# Mutating a minibinder against a bacterial dehydratase

The target is a putative pterin-4-alpha-carbinolamine dehydratase from bacteria.

Target sequence: MATLSEQRCKPCREGGASLKGEALKAYAEQLNPDWDVVDEHHLRREFRFDDFRQALAFVNRVGELAEQENHHPDIYLGYGRVRIDLWTHKIGGLHENDFVLAAKIDRL

Starting binder: SIYKLYEEHREIMVAIVMEQRELAGDDEEAKEKIRKLVAKLKEVRRAAESDDPGAPEEMIKLMIESTPLMIEATKYLAELAAAQ

Computed backbone of the complex, before any changes:
């Protein structure tokens, strides 16, 4: 089985059930522990950089990845920092794709 | 800087945690020891990101406290592997 970062995001049906409970924990434990699971609803991680230019460059790399995977996080850019919030809007919560994309973001 | 020290520590400890999780498989005691380590690492992160004047000293204290947790998990995993 491919690791999370080696997988591809797949189309998601609107209105499906989100990951919760033990299934959610199993996915979370495959992911870099710097990612937080917030309210069983979204993944969150903050990345720090020496300056704004480096943070902006990272944002652009995340944006390109999001387009390639057709799965888009919310991105918050500040001086020397980037916060990523990630969930699947079609189901209003966490999907396998969110963990796949989070793992790919970690490799950027 | 002190934040650079945190980032280097974090890189090492995250790599260790990911290796430990691979080795733990389905062993619940191993998973629990790893969870304790992860919880401590999140305390380190909170201190590293704090503006409190005492935060750098607190961060270093918490980094030191994470070492025995890492060792305990690693020793358990070595014993688990040897028993197979």
């Amino acid at each position: 089985m491919a690791t999370l970062s080696e997988q591809r995001c797949k189309p998601c049906r609107e209105g499906g059930a989100s990951l919760k409970g033990e299934a959610l924990k199993a996915y979370a434990e495959q992911l870099n522990p710097d990612w937080d699971v917030v309210d069983e609803h979204h993944l969150r991680r903050e990345f720090r950089f020496d300056d704004f230019r480096q943070a902006l460059a990272f944002v652009n790399r995340v944006g390109e990845l999001a387009e390639q995977e057709n799965h888009h996080p919310d991105i918050y850019l500040g001086y020397g920092r980037v916060r990523i919030d990630l969930w699947t809007h079609k189901i209003g919560g966490l999907h396998e794709n969110d963990f796949v994309l989070a793992a790919k973001i970690d490799r950027l | 800087s002190i934040y650079k020290l945190y980032e280097e520590h974090r890189e090492i400890m995250v790599a260790i945690v990911m290796e430990q999780r691979e080795l733990a498989g389905d062993d619940e005691e191993a998973k629990e020891k790893i969870r304790k380590l992860v919880a401590k690492l999140k305390e380190v992160r909170r201190a590293a990101e704090s503006d409190d004047p005492g935060a750098p000293e607190e961060m270093i204290k918490l980094m030191i406290e994470s070492t025995p947790l890492m060792i305990e998990a690693t020793k358990y995993l070595a014993e688990l592997a040897a028993a197979q």

Every structure and binding effect described here is a computer prediction, not a measurement.

## Trial 1: V to A at position 14

What happens when this side chain in the binder's first helix shrinks?

Result: Predicted affinity rises, and A14 enters the baseline. Alanine rests against target P33, as valine does. Binder M18 gains contact with target N32 and P33, while binder Y3 leaves target R48. The smaller residue may let the helix settle closer to the proline.

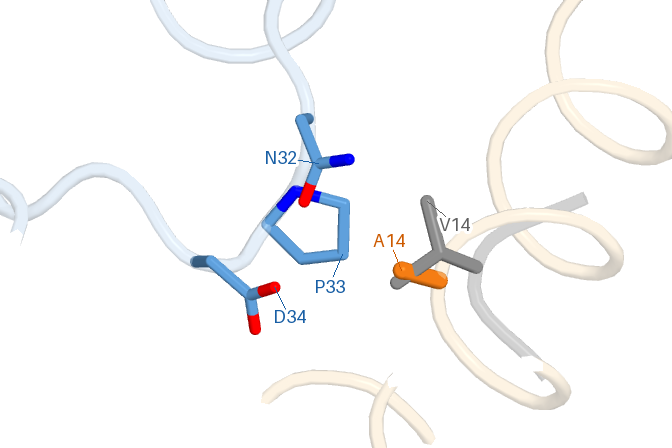
V to A at binder position 14 near target N32, P33 and D34, with the old side chain gray, the new one orange and the target blue. The close-ups each come from a single predicted structure, whose polar contacts are dashed; only those that persist from model to model count as bonds in the text.

## Trial 2: R to K at position 45

Does it matter which positive residue sits here in the second helix?

Result: Predicted affinity is essentially unchanged, so the baseline keeps arginine. Lysine preserves the salt bridge to target D36 and the hydrogen bond to the D34 backbone. It loses a bond to the target's P33 backbone, but binder K42 gains bonds to that backbone and W35's, perhaps compensating.

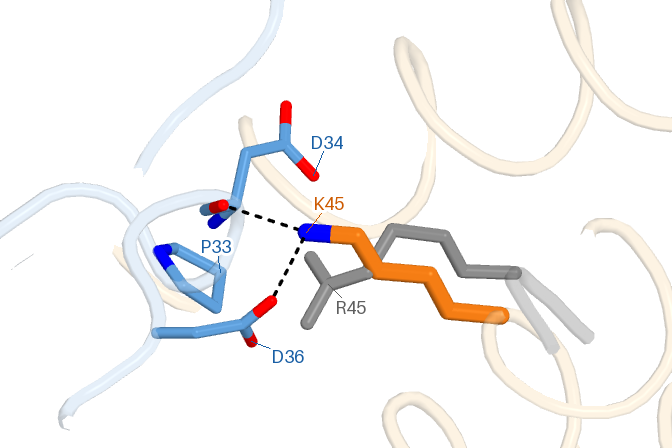
R to K at binder position 45, with target P33, D34 and D36.

## Trial 3: M to Q at position 18

Can a polar residue of similar length replace this first-helix methionine?

Result: The mutant is predicted to bind far worse and is dropped. M18 lies against target L31, N32 and P33, whereas glutamine yields no reliable binding arrangement. Its amide is probably a poor match for a patch that suits a flexible, nonpolar chain.

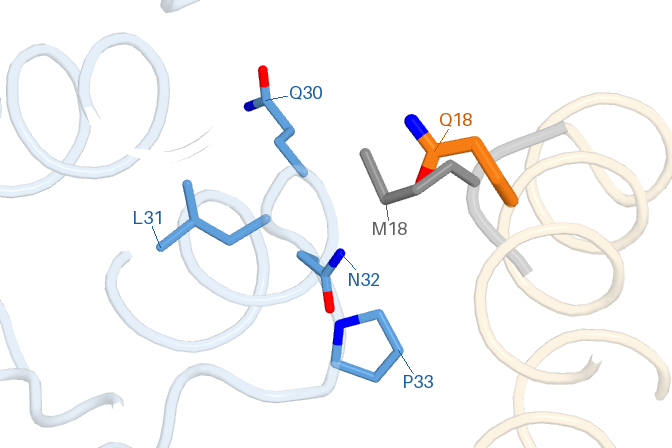
M to Q at binder position 18, with target Q30, L31, N32 and P33.

## Trial 4: R to M at position 35

What if this second-helix residue stays long but loses its charge?

Result: The mutation is predicted to destabilize the complex greatly, and R35 stays. Arginine pairs with target E29 and touches the like-charged K25. With methionine, the binder cannot be placed with confidence, suggesting that the salt bridge outweighs any repulsion.

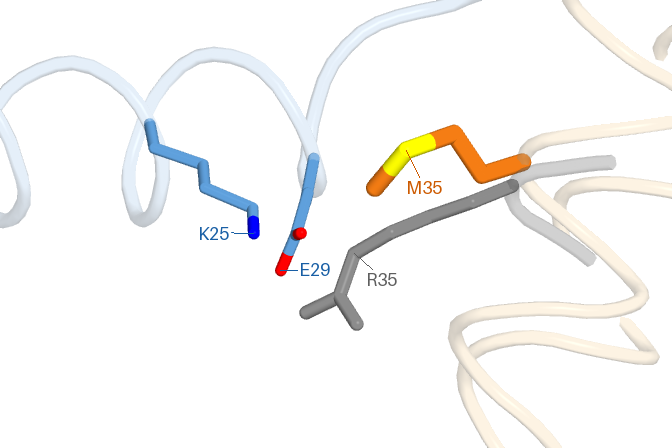
R to M at binder position 35, with target K25 and E29.

## Trial 5: R to F at position 45

How does an aromatic ring fare in place of this arginine?

Result: Predicted affinity falls sharply, so the baseline stands. Phenylalanine can supply neither arginine's salt bridge to target D36 nor its hydrogen bonds to the P33 and D34 backbone. That probably explains why no dependable bound structure emerges.

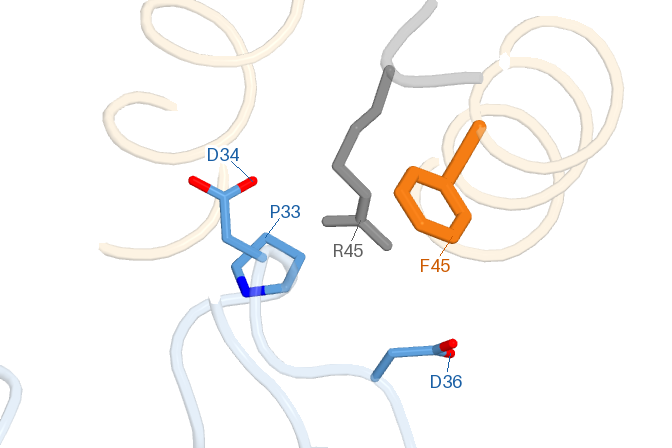
R to F at binder position 45, with target P33, D34 and D36.

## Trial 6: R to E at position 10

What does reversing this first-helix charge do?

Result: The design is predicted to bind worse and is set aside. Binder R10 forms a salt bridge with target D34, though it lies near the target's own R45. Glutamate pairs with target R48 instead, but still presses against D34. Placing two acids together seems to cost more than the new pairing returns.

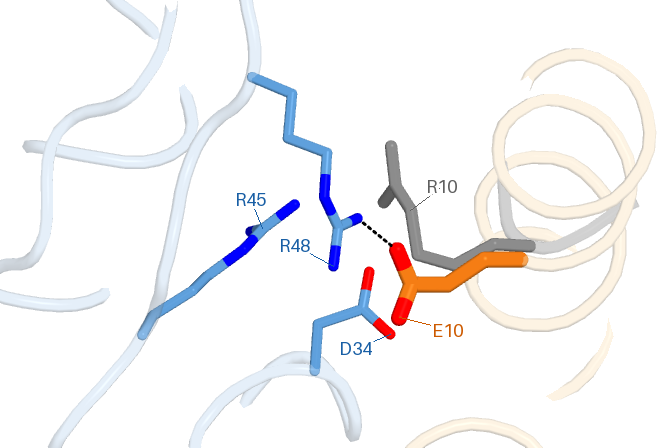
R to E at binder position 10, with target D34, R45 and R48.

## Trial 7: K to I at position 42

Can a branched, nonpolar residue take this place in the second helix?

Result: Predicted affinity falls, and K42 is retained. Lysine only grazes target P33 and D36, and isoleucine makes no lasting contact. Binder R45 also loses its hydrogen bond to the target's D34 backbone, so lysine may help position its neighbor while adding positive charge near the aspartates.

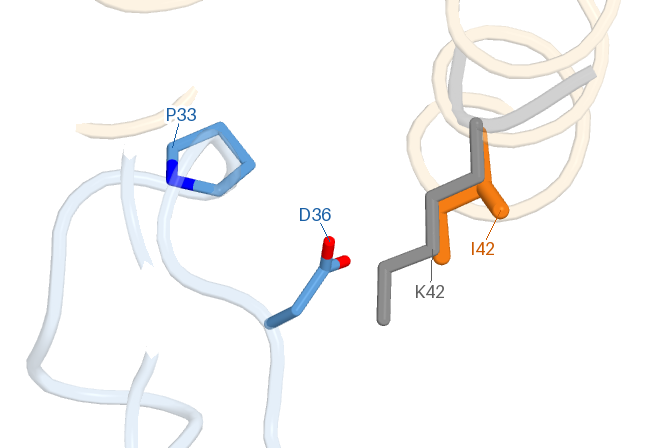
K to I at binder position 42, with target P33 and D36.

## Trial 8: R to F at position 10

What if position 10 carries an uncharged ring?

Result: This mutation is predicted to stabilize the complex, and F10 joins A14 in the baseline. The salt bridge to target D34 goes, as does the nearby like charge of target R45, and the ring lies against P33 and D34. Binder Y3 regains target R48, adding a hydrogen bond, and binder K42 bonds to the target's W35 backbone. Covering the proline plausibly matters more here than pairing charges.

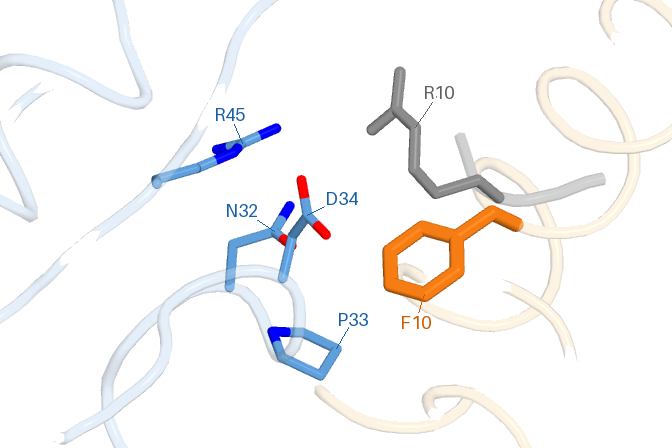
R to F at binder position 10, with target N32, P33, D34 and R45.

## Trial 9: R to H at position 21

Can histidine do the work of this first-helix arginine?

Result: The mutant is predicted to bind worse, so R21 remains. Arginine lies along target E29 and donates hydrogen bonds to the backbone of E29 and L31. Histidine holds no steady contact, and the binder sits differently. The ring is probably too short to reach those backbone oxygens.

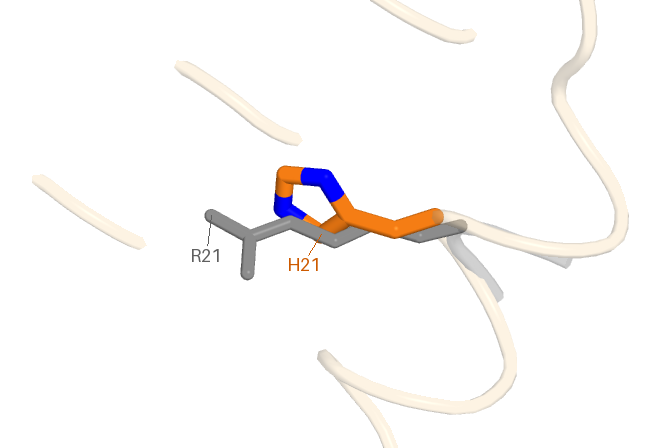
R to H at binder position 21, with the old binder overlaid on the new pose and no target residue close enough to draw.

## Trial 10: R to E at position 45

How does the complex respond to an acid here?

Result: Predicted affinity falls, and the mutation is discarded. In this baseline, binder R45 forms salt bridges with target D34 and D36 and bonds to the D34 backbone. Glutamate keeps none of these, and the binder repositions, as repulsion from the aspartates would suggest.

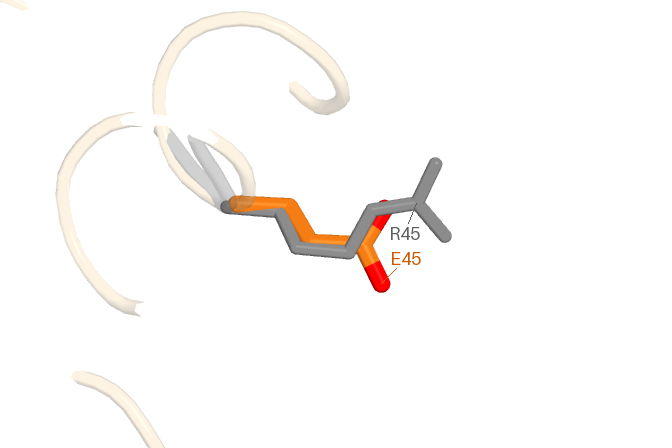
R to E at binder position 45, with the old binder superposed on the new pose and no target residue within drawing range.

## Trial 11: R to K at position 45

What does lysine do now that the baseline carries F10?

Result: This time the design is predicted to bind better, and K45 is carried forward. It keeps both salt bridges and the backbone bond, while binder K42 adds a hydrogen bond to the target's P33 backbone. Binder R35 moves away from like-charged target K25, and binder Y3 loses target R48. These shifts do not clearly explain the contrast with trial 2, but a mutation's effect can depend on the surrounding sequence.

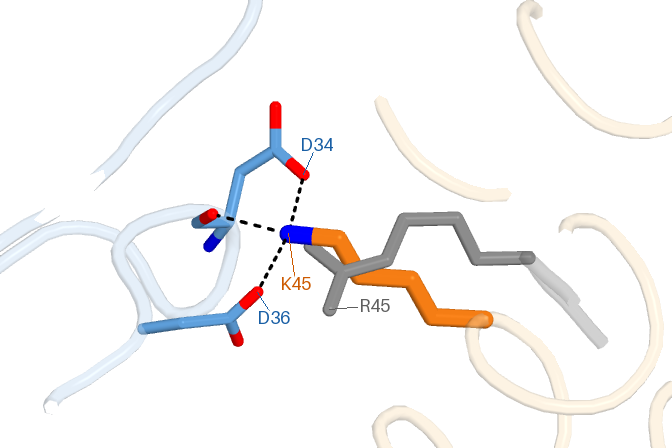
R to K at binder position 45, with target D34 and D36.

## Trial 12: A to I at position 14

What follows from putting a larger, branched side chain here?

Result: Predicted affinity falls steeply, and A14 stays. Alanine's contact with target P33 has no counterpart with isoleucine, and the binder takes another orientation. The space beside the proline appears tight.

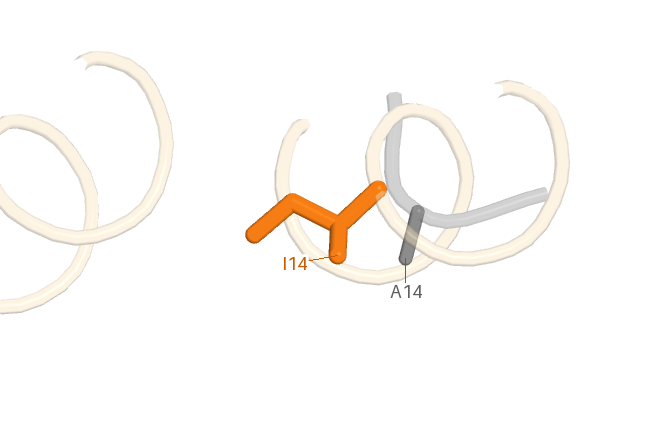
A to I at binder position 14, with the old binder laid over the new pose and no target residue near enough to show.

## Trial 13: A to Y at position 14

Could tyrosine's flat ring lie against the target?

Result: The mutation is predicted to destabilize the complex severely and is not kept. Aromatic rings often stack on proline, but Y14 finds no stable contact with target P33, and the binder shifts. Its bulk probably prevents a close approach.

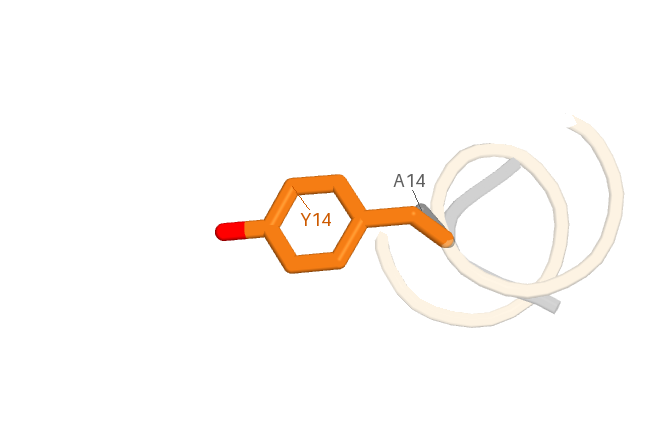
A to Y at binder position 14, with the old binder aligned to the new pose and no target residue close enough to draw.

## Trial 14: A to L at position 14

Does leucine, which favors helices, behave differently from isoleucine?

Result: It too is predicted to bind far worse, leaving the baseline unchanged. Contact with target P33 disappears and the binding arrangement changes, pointing to size more than branching as the obstacle.

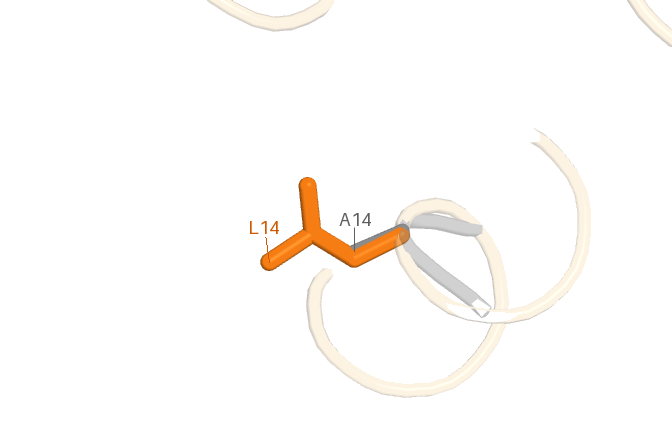
A to L at binder position 14, with the old binder overlaid on the new pose and no target residue in range.

## Trial 15: K to H at position 45

Is a polar ring enough at this position?

Result: Predicted affinity falls a long way, so K45 is kept. Histidine loses lysine's links to target D34 and D36, and the binder docks differently. Being shorter and mostly neutral, it likely lacks the reach and charge that arginine and lysine share.

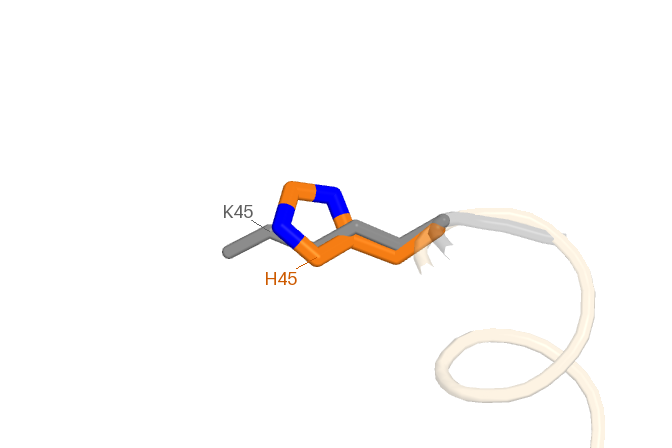
K to H at binder position 45, with the old binder superposed on the new pose and no target residue near enough to show.

## Trial 16: A to F at position 14

What about tyrosine's ring without the hydroxyl?

Result: The mutant is predicted to bind worse and is dropped, though it loses less than the tyrosine mutant. F14 touches target P33 and D34, but binder F10 loses both, suggesting that the rings compete for one surface. At target R48, binder E7 loses its salt bridge while binder Y3 makes contact.

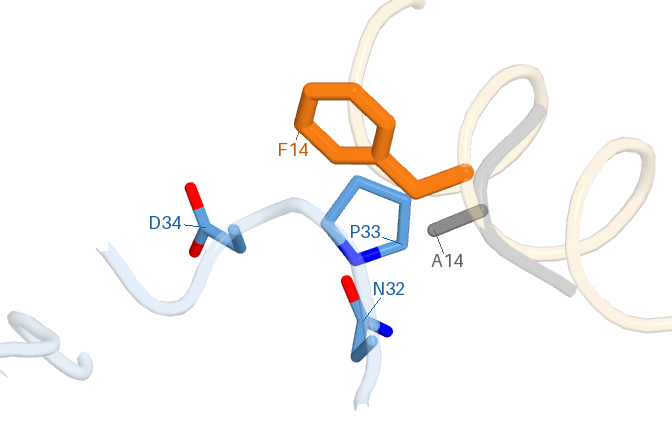
A to F at binder position 14, with target N32, P33 and D34.

## Trial 17: A to S at position 14

What does adding just a hydroxyl to alanine do?

Result: Serine is predicted to destabilize the complex greatly, and alanine stays. S14 still touches target P33, so the contacts do not explain the loss. Burying a hydroxyl, or serine's weaker preference for helices, could contribute.

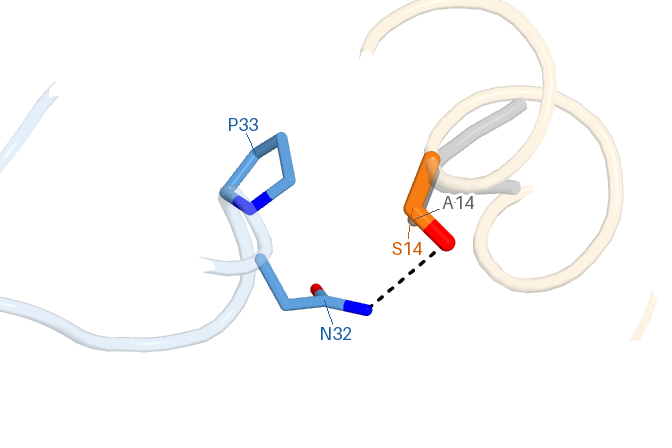
A to S at binder position 14, with target N32 and P33.

## What the predictions favor

The best design comes from trial 11 and combines V to A at position 14, R to F at position 10 and R to K at position 45. It is predicted to bind far better than the starting binder, with a confidently modelled interface.

Final binder: SIYKLYEEHFEIMAAIVMEQRELAGDDEEAKEKIRKLVAKLKEVKRAAESDDPGAPEEMIKLMIESTPLMIEATKYLAELAAAQ

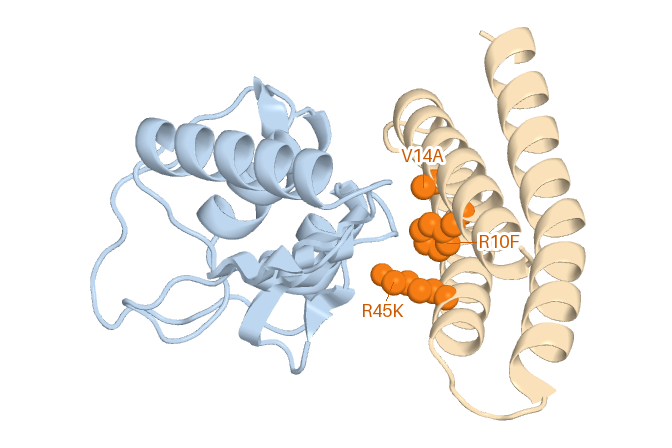
The final complex, with the target pale blue, the binder pale orange and the side chains that differ from the start as orange spheres.

The predictions favor nonpolar cover for the target's loop around P33: a ring at binder position 10, alanine at 14 and methionine at 18. Binder V17 also touches the proline but is untested.

Around that patch, they favor long, positive side chains. Binder R21 bonds to the backbone of target E29 and L31, and binder R35 pairs with E29. Binder K42 and K45 bond to the loop's backbone and pair with target D36, with K45 also pairing with D34. Binder E7, also untested, adds a salt bridge to target R48.

They disfavor bulk or a hydroxyl at binder position 14, a polar amide at 18, acids at 10 or 45 near the target's aspartates, and shorter or uncharged replacements at 21, 35, 42 and 45.